# Minibinder design for the Helicobacter LHH domain-containing protein

Target sequence: MNPLISTIAKEAGKEILKKAGTAIIEHAPKELLDKVNKIVDVAKDVLEKIKEISPFSDKINEWIRSLEEVQLYIKEGLKEREVNDRICLVDDSIDPNLKDGVGRTNLERMKQGLPPLDENGRPYNLHHIGQGKDSPFAELKESVHRENDGILHDKSKVSEIDRVEFAKQKAEHWKARAAEIEAQMAKN

Starting binder: SEEELARSYIQIYEILASVAKLLFFFTTEDLDKLERNLKDLLEELRRFLRAAPEGSREAIHLKRIITLVKSIIREVRRIERRRAQ

Predicted starting complex, target first:
């Protein structure tokens, strides 16, 4: 992913607020100013909606490409968490006791570095938010990942992802999540 | 003064260019509001252009802003079409 989109939104917002909020157009005709101010008001409303809608930190939001992407992660109930020194959006609804076709629980699968299964028996996908080498991961059900490809991927972007390294990172991610889940279960 | 008016037109251009950078963050409802407001602005800009002396600095600035507004309207419509697919 290109982190530029989140940065562009922050920079554009600062420029709008700075220039428009100070009545910076002192000598323009009033009729034009009135129309420009209506446009600025819509933009300010959008900036406030973005702040209110996204529960995620700037570390996540700088990689997100659109409001629809944020809404998708919220709809899936994803929560921000650091896993193996990488900020991620994780799915706390993963059922550690759900069994695969050979009787392994999701917890046992994850301890081996395998993805957990969802309620339909399909493996979770580990999605690179923003498609960057160092970008955050999101834990997505396979159907959600596939059905929202247009929101989740920029097809014009050259891939930065090393497939061998990602396979290792994926396995390490699930192992760390297994340890986290196991620790949580012990506290209950 | 003429210089102060020119600076004001430049500031309007810069504000609109900054709004254009945010379009991906607009909901469809907000894009509809924006398009209506851009069309109102475009109509007013054209009125001012017709009143401005041909070849004047004011006319030059107004033409630049009009071109930008038209491009933003096109981009809004493009985004809306993609969301409808």
């Amino acid at each position: 992913m290109n982190p530029l989109i989140s940065t562009i939104a922050k920079e554009a917002g600062k420029e709008i607020l700075k220039k428009a909020g100070t009545a910076i157009i002192e000598h323009a005709p009033k009729e034009l100013l009135d129309k420009v101010n209506k446009i600025v008001d819509v933009a300010k409303d959008v900036l406030e909606k973005i702040k209110e809608i996204s529960p995620f930190s700037d570390k996540i939001n700088e990689w997100i490409r659109s409001l629809e992407e944020v809404q998708l992660y919220i709809k899936e109930g994803l929560k921000e968490r650091e896993v193996n020194d990488r900020i991620c959006l994780v799915d706390d609804s993963i059922d550690p006791n759900l069994k695969d076709g050979v009787g392994r629980t999701n917890l046992e699968r994850m301890k081996q570095g395998l993805p957990p299964l969802d309620e339909n028996g399909r493996p979770y996908n580990l999605h690179h938010i923003g498609q960057g080498k160092d970008s955050p991961f999101a834990e997505l059900k396979e159907s959600v990942h596939r059905e929202n490809d247009g929101i989740l991927h920029d097809k014009s972007k050259v891939s930065e992802i090393d497939r061998v390294e990602f396979a290792k990172q994926k396995a390490e991610h699930w192992k760390a999540r297994a340890a986290e889940i196991e620790a949580q279960m012990a506290k209950n | 003064s003429e210089e102060e008016l020119a600076r004001s037109y430049i500031q309007i251009y810069e504000i609109l260019a900054s709004v254009a950078k945010l379009l991906f963050f607009f909901t469809t409802e907000d894009l509809d509001k924006l398009e209506r407001n851009l069309k109102d602005l475009l109509e007013e800009l054209r009125r001012f252009l017709r009143a401005a002396p041909e070849g004047s600095r004011e006319a030059i600035h107004l033409k630049r802003i009009i071109t930008l507004v038209k491009s933003i309207i096109r981009e809004v419509r493009r985004i809306e079409r993609r969301r409808a697919q």

All structures and outcomes here are computed predictions, not laboratory measurements.

## The end of helix 1 and the face of helix 2

The first candidate makes the binder replacements I12S, F25L and L38F. The original I12 touches target I25 and V36, F25 meets target I5, A9 and I50, and L38 rests on target I39. Predicted affinity is far lower, and the binder cannot be placed reliably. Lost hydrophobic packing may be responsible, but no single replacement can be blamed.

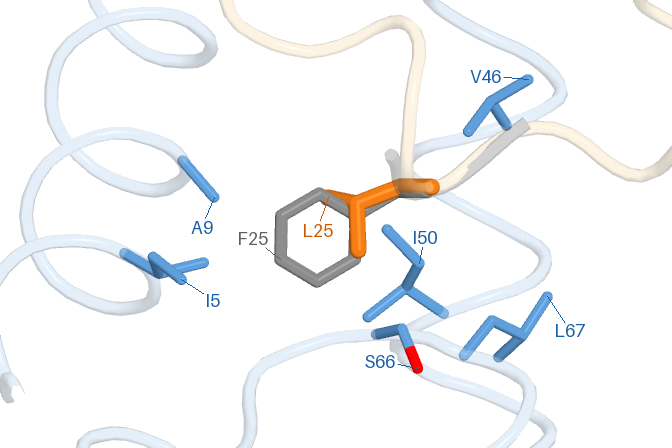
F25L overlaid on the earlier pose, with the old side chain gray, the new one orange, and target residues including I5, A9 and I50 blue. These views use one predicted model apiece and draw its polar contacts as dashes; some don't hold up in repeat predictions, and the text doesn't count them.

Again from the starting binder, F25V is combined with E44R and F48Y. Both E44 and F48 lie against target E31 and L32, and F48 also reaches target P29. The set is expected to reduce affinity. V25 touches target V46 and I50 but loses I5 and A9, while Y48 loses target E31. R44 forms a salt bridge with E31 but sits near the target's positive K35, so repulsion or thinner packing could explain the drop.

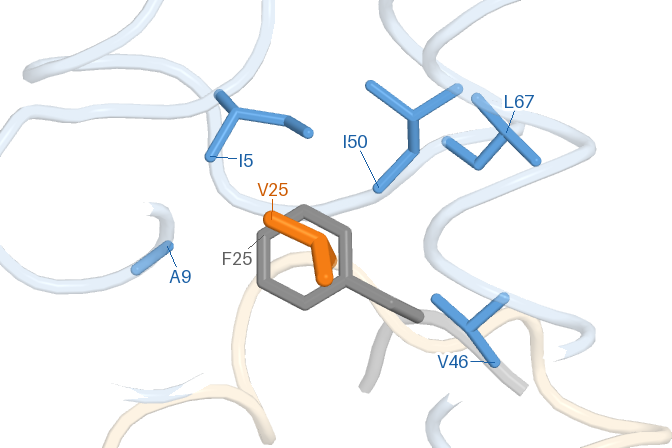
F25V beside target I5, A9, V46 and I50.

F25W alone enlarges the ring that meets target I5, A9 and I50. Predicted affinity is about the same. The tryptophan keeps I50 and turns toward target residues I64 through L67 and V70, apparently trading one patch for another of similar value.

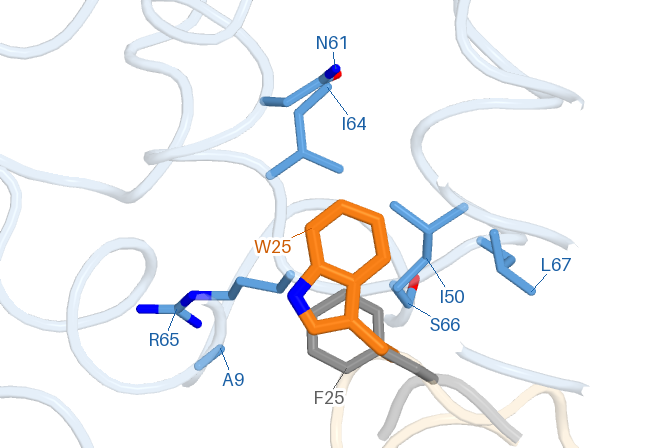
F25W with target A9, I50 and I64 through L67.

L41F replaces a leucine lying against target K35, V36 and I39. No real change in affinity is expected. The ring keeps these neighbors and adds target L32, suggesting that there is room for it but that leucine already suffices.

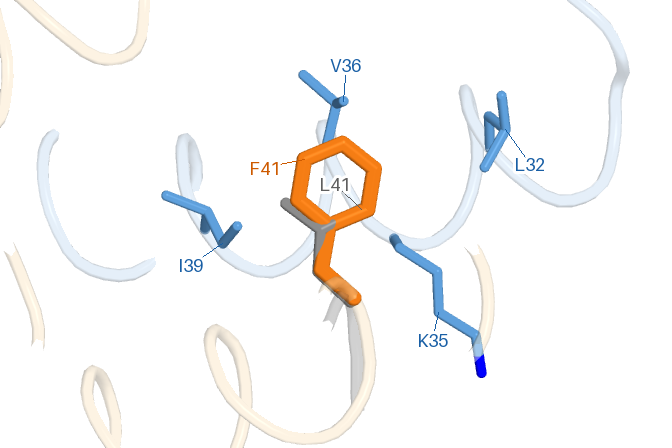
L41F among target L32, K35, V36 and I39.

Next come L22D, F26H and K33R together. L22 contacts target A9, A12 and L47, F26 covers target V42, A43 and V46, and K33 grazes V42. Predicted affinity is much lower, and no dependable bound structure emerges. Burying a charge at position 22 is a plausible cause, though the more polar histidine could also contribute.

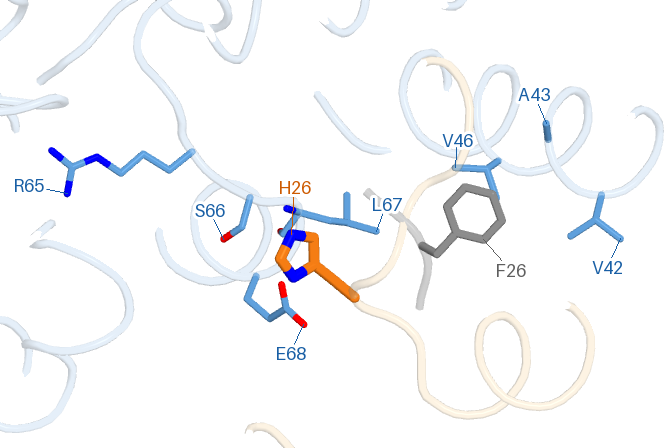
F26H overlaid on the earlier pose, near target V42, A43 and V46.

L34V shortens a side chain that touches target I39. Predicted affinity holds steady, probably because valine still reaches I39.

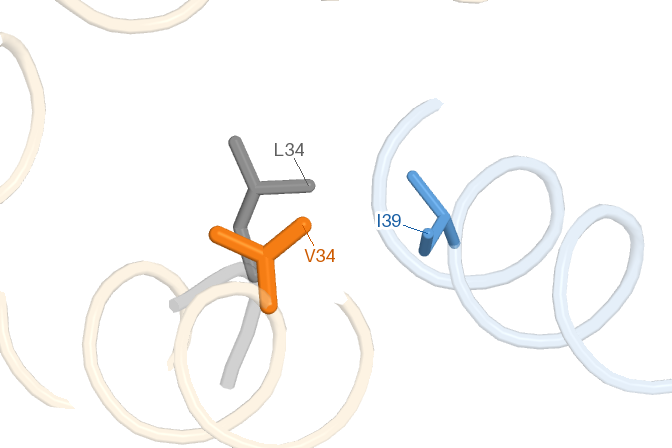
L34V next to target I39.

## Both ends of helix 1

E4Q removes the charge from a glutamate that lies against target H27 and hydrogen-bonds to it. Expected affinity is essentially unchanged. Glutamine keeps the contact without the bond, which suggests the bond is worth little. The starting binder is still the working design.

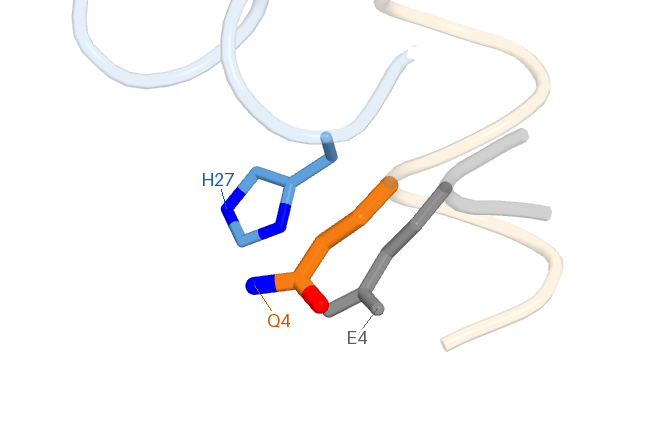
E4Q next to target H27.

R7Q and S8A are then combined with F25W. R7 has no stable target contact, S8 touches target A28 and hydrogen-bonds to the H27 backbone, and F25 meets target I5, A9 and I50. Predicted affinity is higher, and this becomes the working design. A8 nestles against target I25, H27 and A28, Q7 only brushes target I24, and W25 contacts target I5, I50, L67 and V70. Alanine's close nonpolar fit may help, although it is not tested alone.

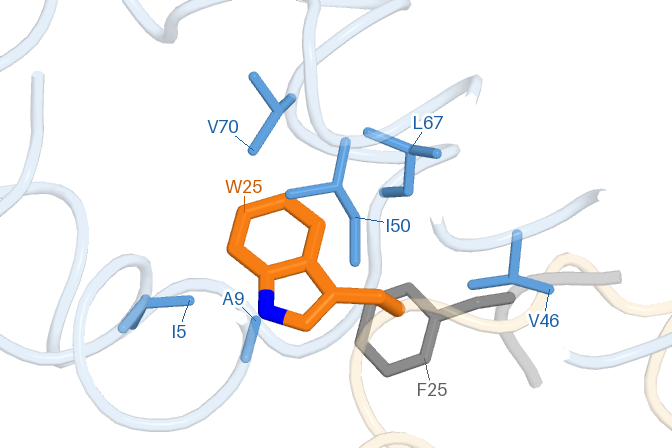
F25W with target I5, I50, L67 and V70.

W25F restores phenylalanine where the tryptophan meets target I5, I50, L67 and V70. Predicted affinity hardly moves, and the working design keeps W25. F25 contacts target A9 and I50. Either ring seems adequate, which points to R7Q, S8A or both as the source of the preceding gain.

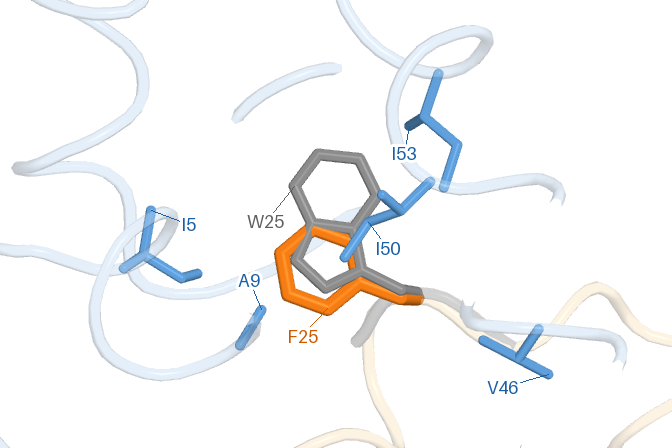
W25F, with the old binder overlaid on the new pose, near target I5, A9 and I50.

## Helix 1, the loop and the start of helix 2

D30W replaces an aspartate that touches target V46 and forms a salt bridge with K49. It is expected to reduce affinity. Tryptophan spreads over target V42, D45, V46, K49 and L67, but the wider contact apparently does not repay the lost charge pair.

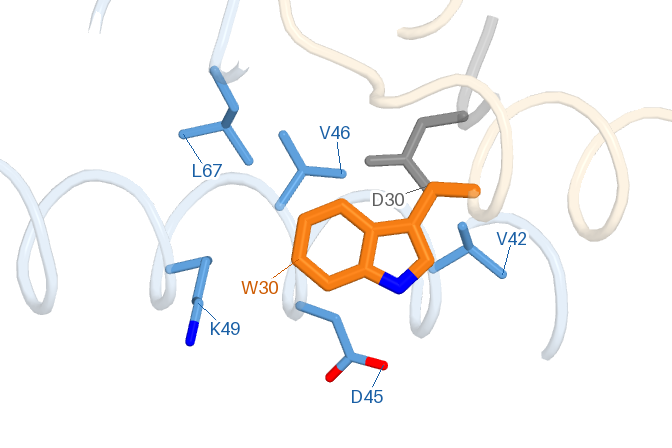
D30W among target V42, D45, V46, K49 and L67.

A8M, Q11F and S18V change the binder face where A8 meets target I25, H27 and A28, Q11 meets target K19 and I24, and S18 meets target A12 and I16. Predicted affinity is lower. The binder shifts, leaving M8 on target A28 and P29, F11 on target I16, and V18 without a steady partner. The added bulk may keep helix 1 from seating as before.

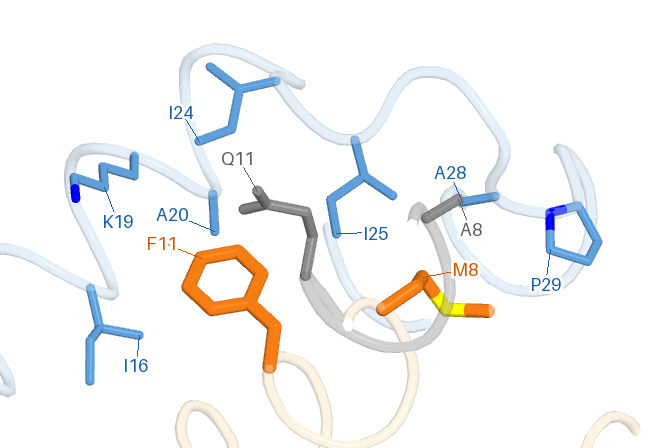
A8M and Q11F with target I16, K19, I24, A28 and P29.

Another candidate carries F26Q, T28V and F48G. F26 covers target V42, A43 and V46, T28 hydrogen-bonds to target E68, and F48 covers target P29, E31 and L32. Together they are expected to reduce affinity. In a shifted pose, Q26 only skims target L67 and E68, V28 touches target V42, and G48 has no lasting contact. Losing the aromatic packing, the hydrogen bonding or both is the likely cost.

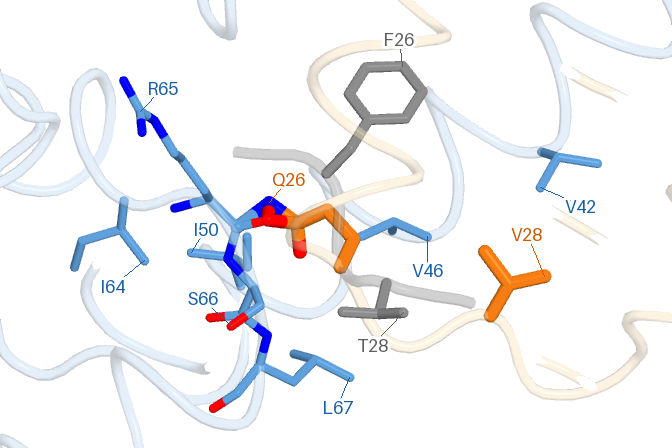
F26Q and T28V near target V42, V46 and L67.

A8N puts a larger, polar side chain where alanine fits against target I25, H27 and A28. Predicted affinity comes out lower. Asparagine keeps those neighbors and hydrogen-bonds to the H27 backbone, but binder Y9 loses target P29 and binder E14 loses its salt bridge to target K19. A small residue here probably lets the rest of the helix settle.

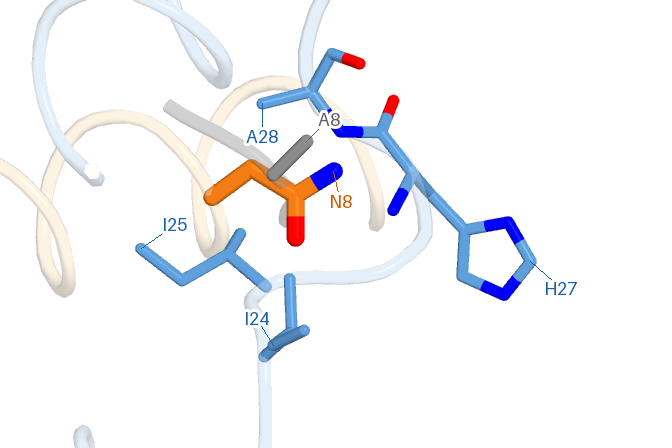
A8N beside target I24, I25, H27 and A28.

D30L swaps the aspartate beside target V46 and K49 for a nonpolar residue of similar shape. The result is lower predicted affinity. Leucine touches target V42 instead, and binder T27 and T28 lose interactions with target E68. Since both replacements at position 30 forfeit the K49 salt bridge, the negative charge appears to matter.

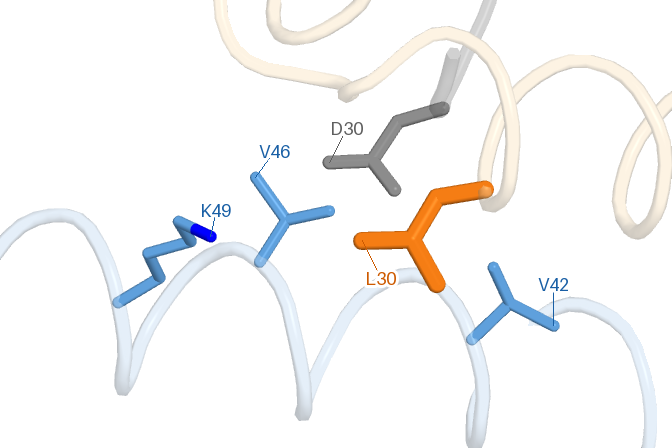
D30L with target V42, V46 and K49.

## Along helix 2 and around the loop

Q7E, F26W and L41Y are tried together. Q7 grazes target I24, F26 covers target V42, A43 and V46, and L41 contacts target K35, V36 and I39. This candidate is expected to reduce affinity sharply. E7 has no steady contact, W26 keeps the same patch, and Y41 hydrogen-bonds to the target's L32 backbone but leaves I39. The binder moves, and its E4 and A8 lose target H27. The larger rings may force that movement, though their effects cannot be separated.

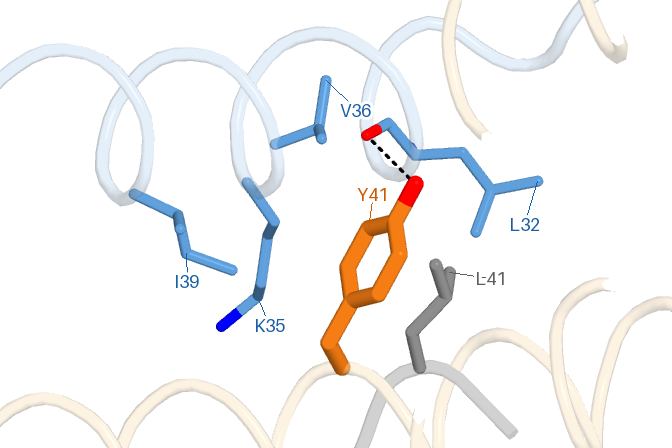
L41Y among target L32, K35, V36 and I39.

D40R, E44F and R82Q each alter a charge. In the working design, D40 and E44 touch target K35, while R82 forms a salt bridge with target D154. Predicted affinity is far lower. R40 and Q82 have no stable partners, F44 lies on target E31 and L32, and binder E14 and I15 lose target K19. Poorer charge complementarity is a reasonable explanation, as the acids beside K35 and the bridge to D154 disappear together.

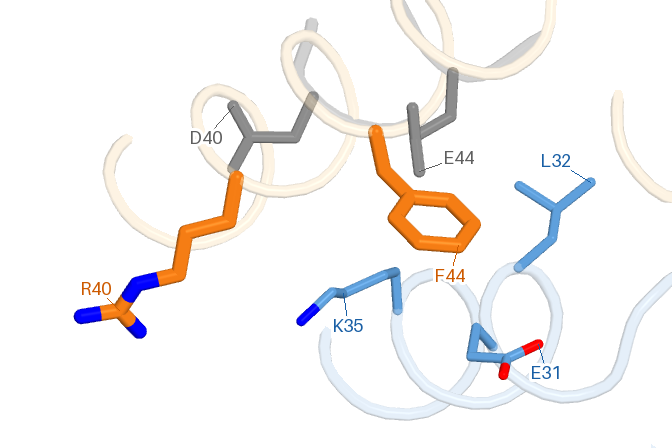
E44F and D40R near target E31, L32 and K35.

F24G removes a ring at the end of helix 1 that touches target I5 and R65. It is expected to enhance affinity and joins the working design. G24 makes a backbone-to-backbone hydrogen bond with target L67, and binder W25 now touches target I64 and bonds to its backbone. Glycine's small size and flexibility may let the main chain approach this part of the target.

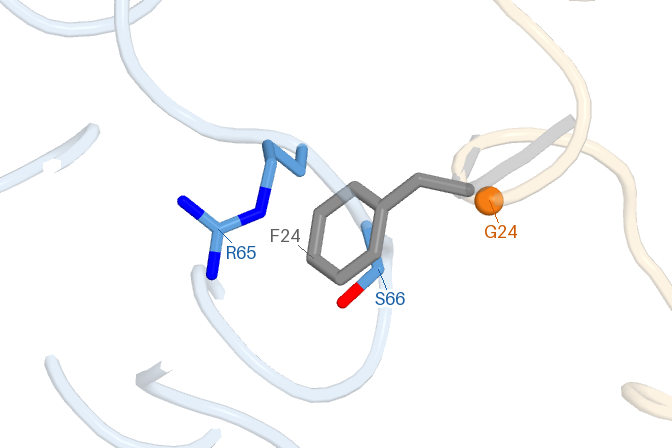
F24G, with the old binder overlaid on the new pose, beside target R65 and S66.

F48H puts a more polar ring where phenylalanine covers target P29, E31 and L32. Predicted affinity is similar, so the working design keeps F48. Histidine still meets P29 and L32, which may be all this position needs.

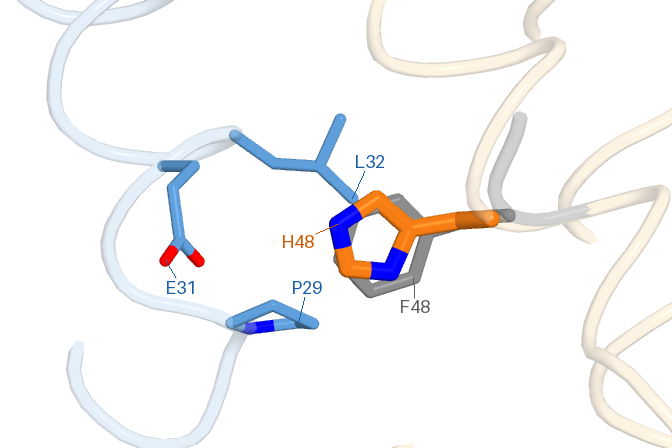
F48H with target P29, E31 and L32.

## The whole interface

The best design carries R7Q, S8A, F24G and F25W. Its modelled interface is confident, and its predicted affinity is far higher than that of the starting binder.

Final sequence: SEEELAQAYIQIYEILASVAKLLGWFTTEDLDKLERNLKDLLEELRRFLRAAPEGSREAIHLKRIITLVKSIIREVRRIERRRAQ

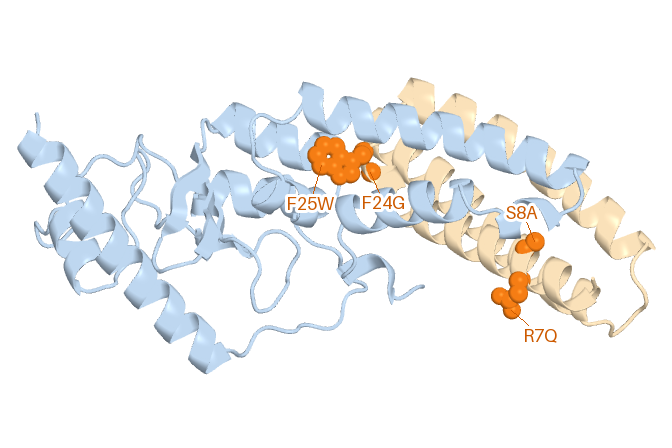
The final complex, with the target pale blue, the binder pale orange, and side chains that differ from the start as orange spheres.

The predictions favor a hydrophobic binder face: I12, L16, V19, L22, F26, L34, L38, L41, L45 and F48 cover a target surface that includes I16, L32, V36, I39 and V46. Valine at binder position 34, phenylalanine at 41 and histidine at 48 are tolerated. Small residues are preferred at 8 and 24, alanine and glycine respectively, while position 25 does equally well with phenylalanine or tryptophan.

Around this face, the predictions favor an acid at binder position 30 to pair with target K49. The final model also pairs binder E14 with target K19, and binder R82 and R83 with target E68, though these are not tested individually. The clearest things to avoid are a hydrophobic residue at 30 and a larger one at 8. Less certainly, because the replacements come in groups, the predictions also disfavor polar residues at 12, 22 and 26, smaller aliphatic residues at 25, and removing the acids near target K35.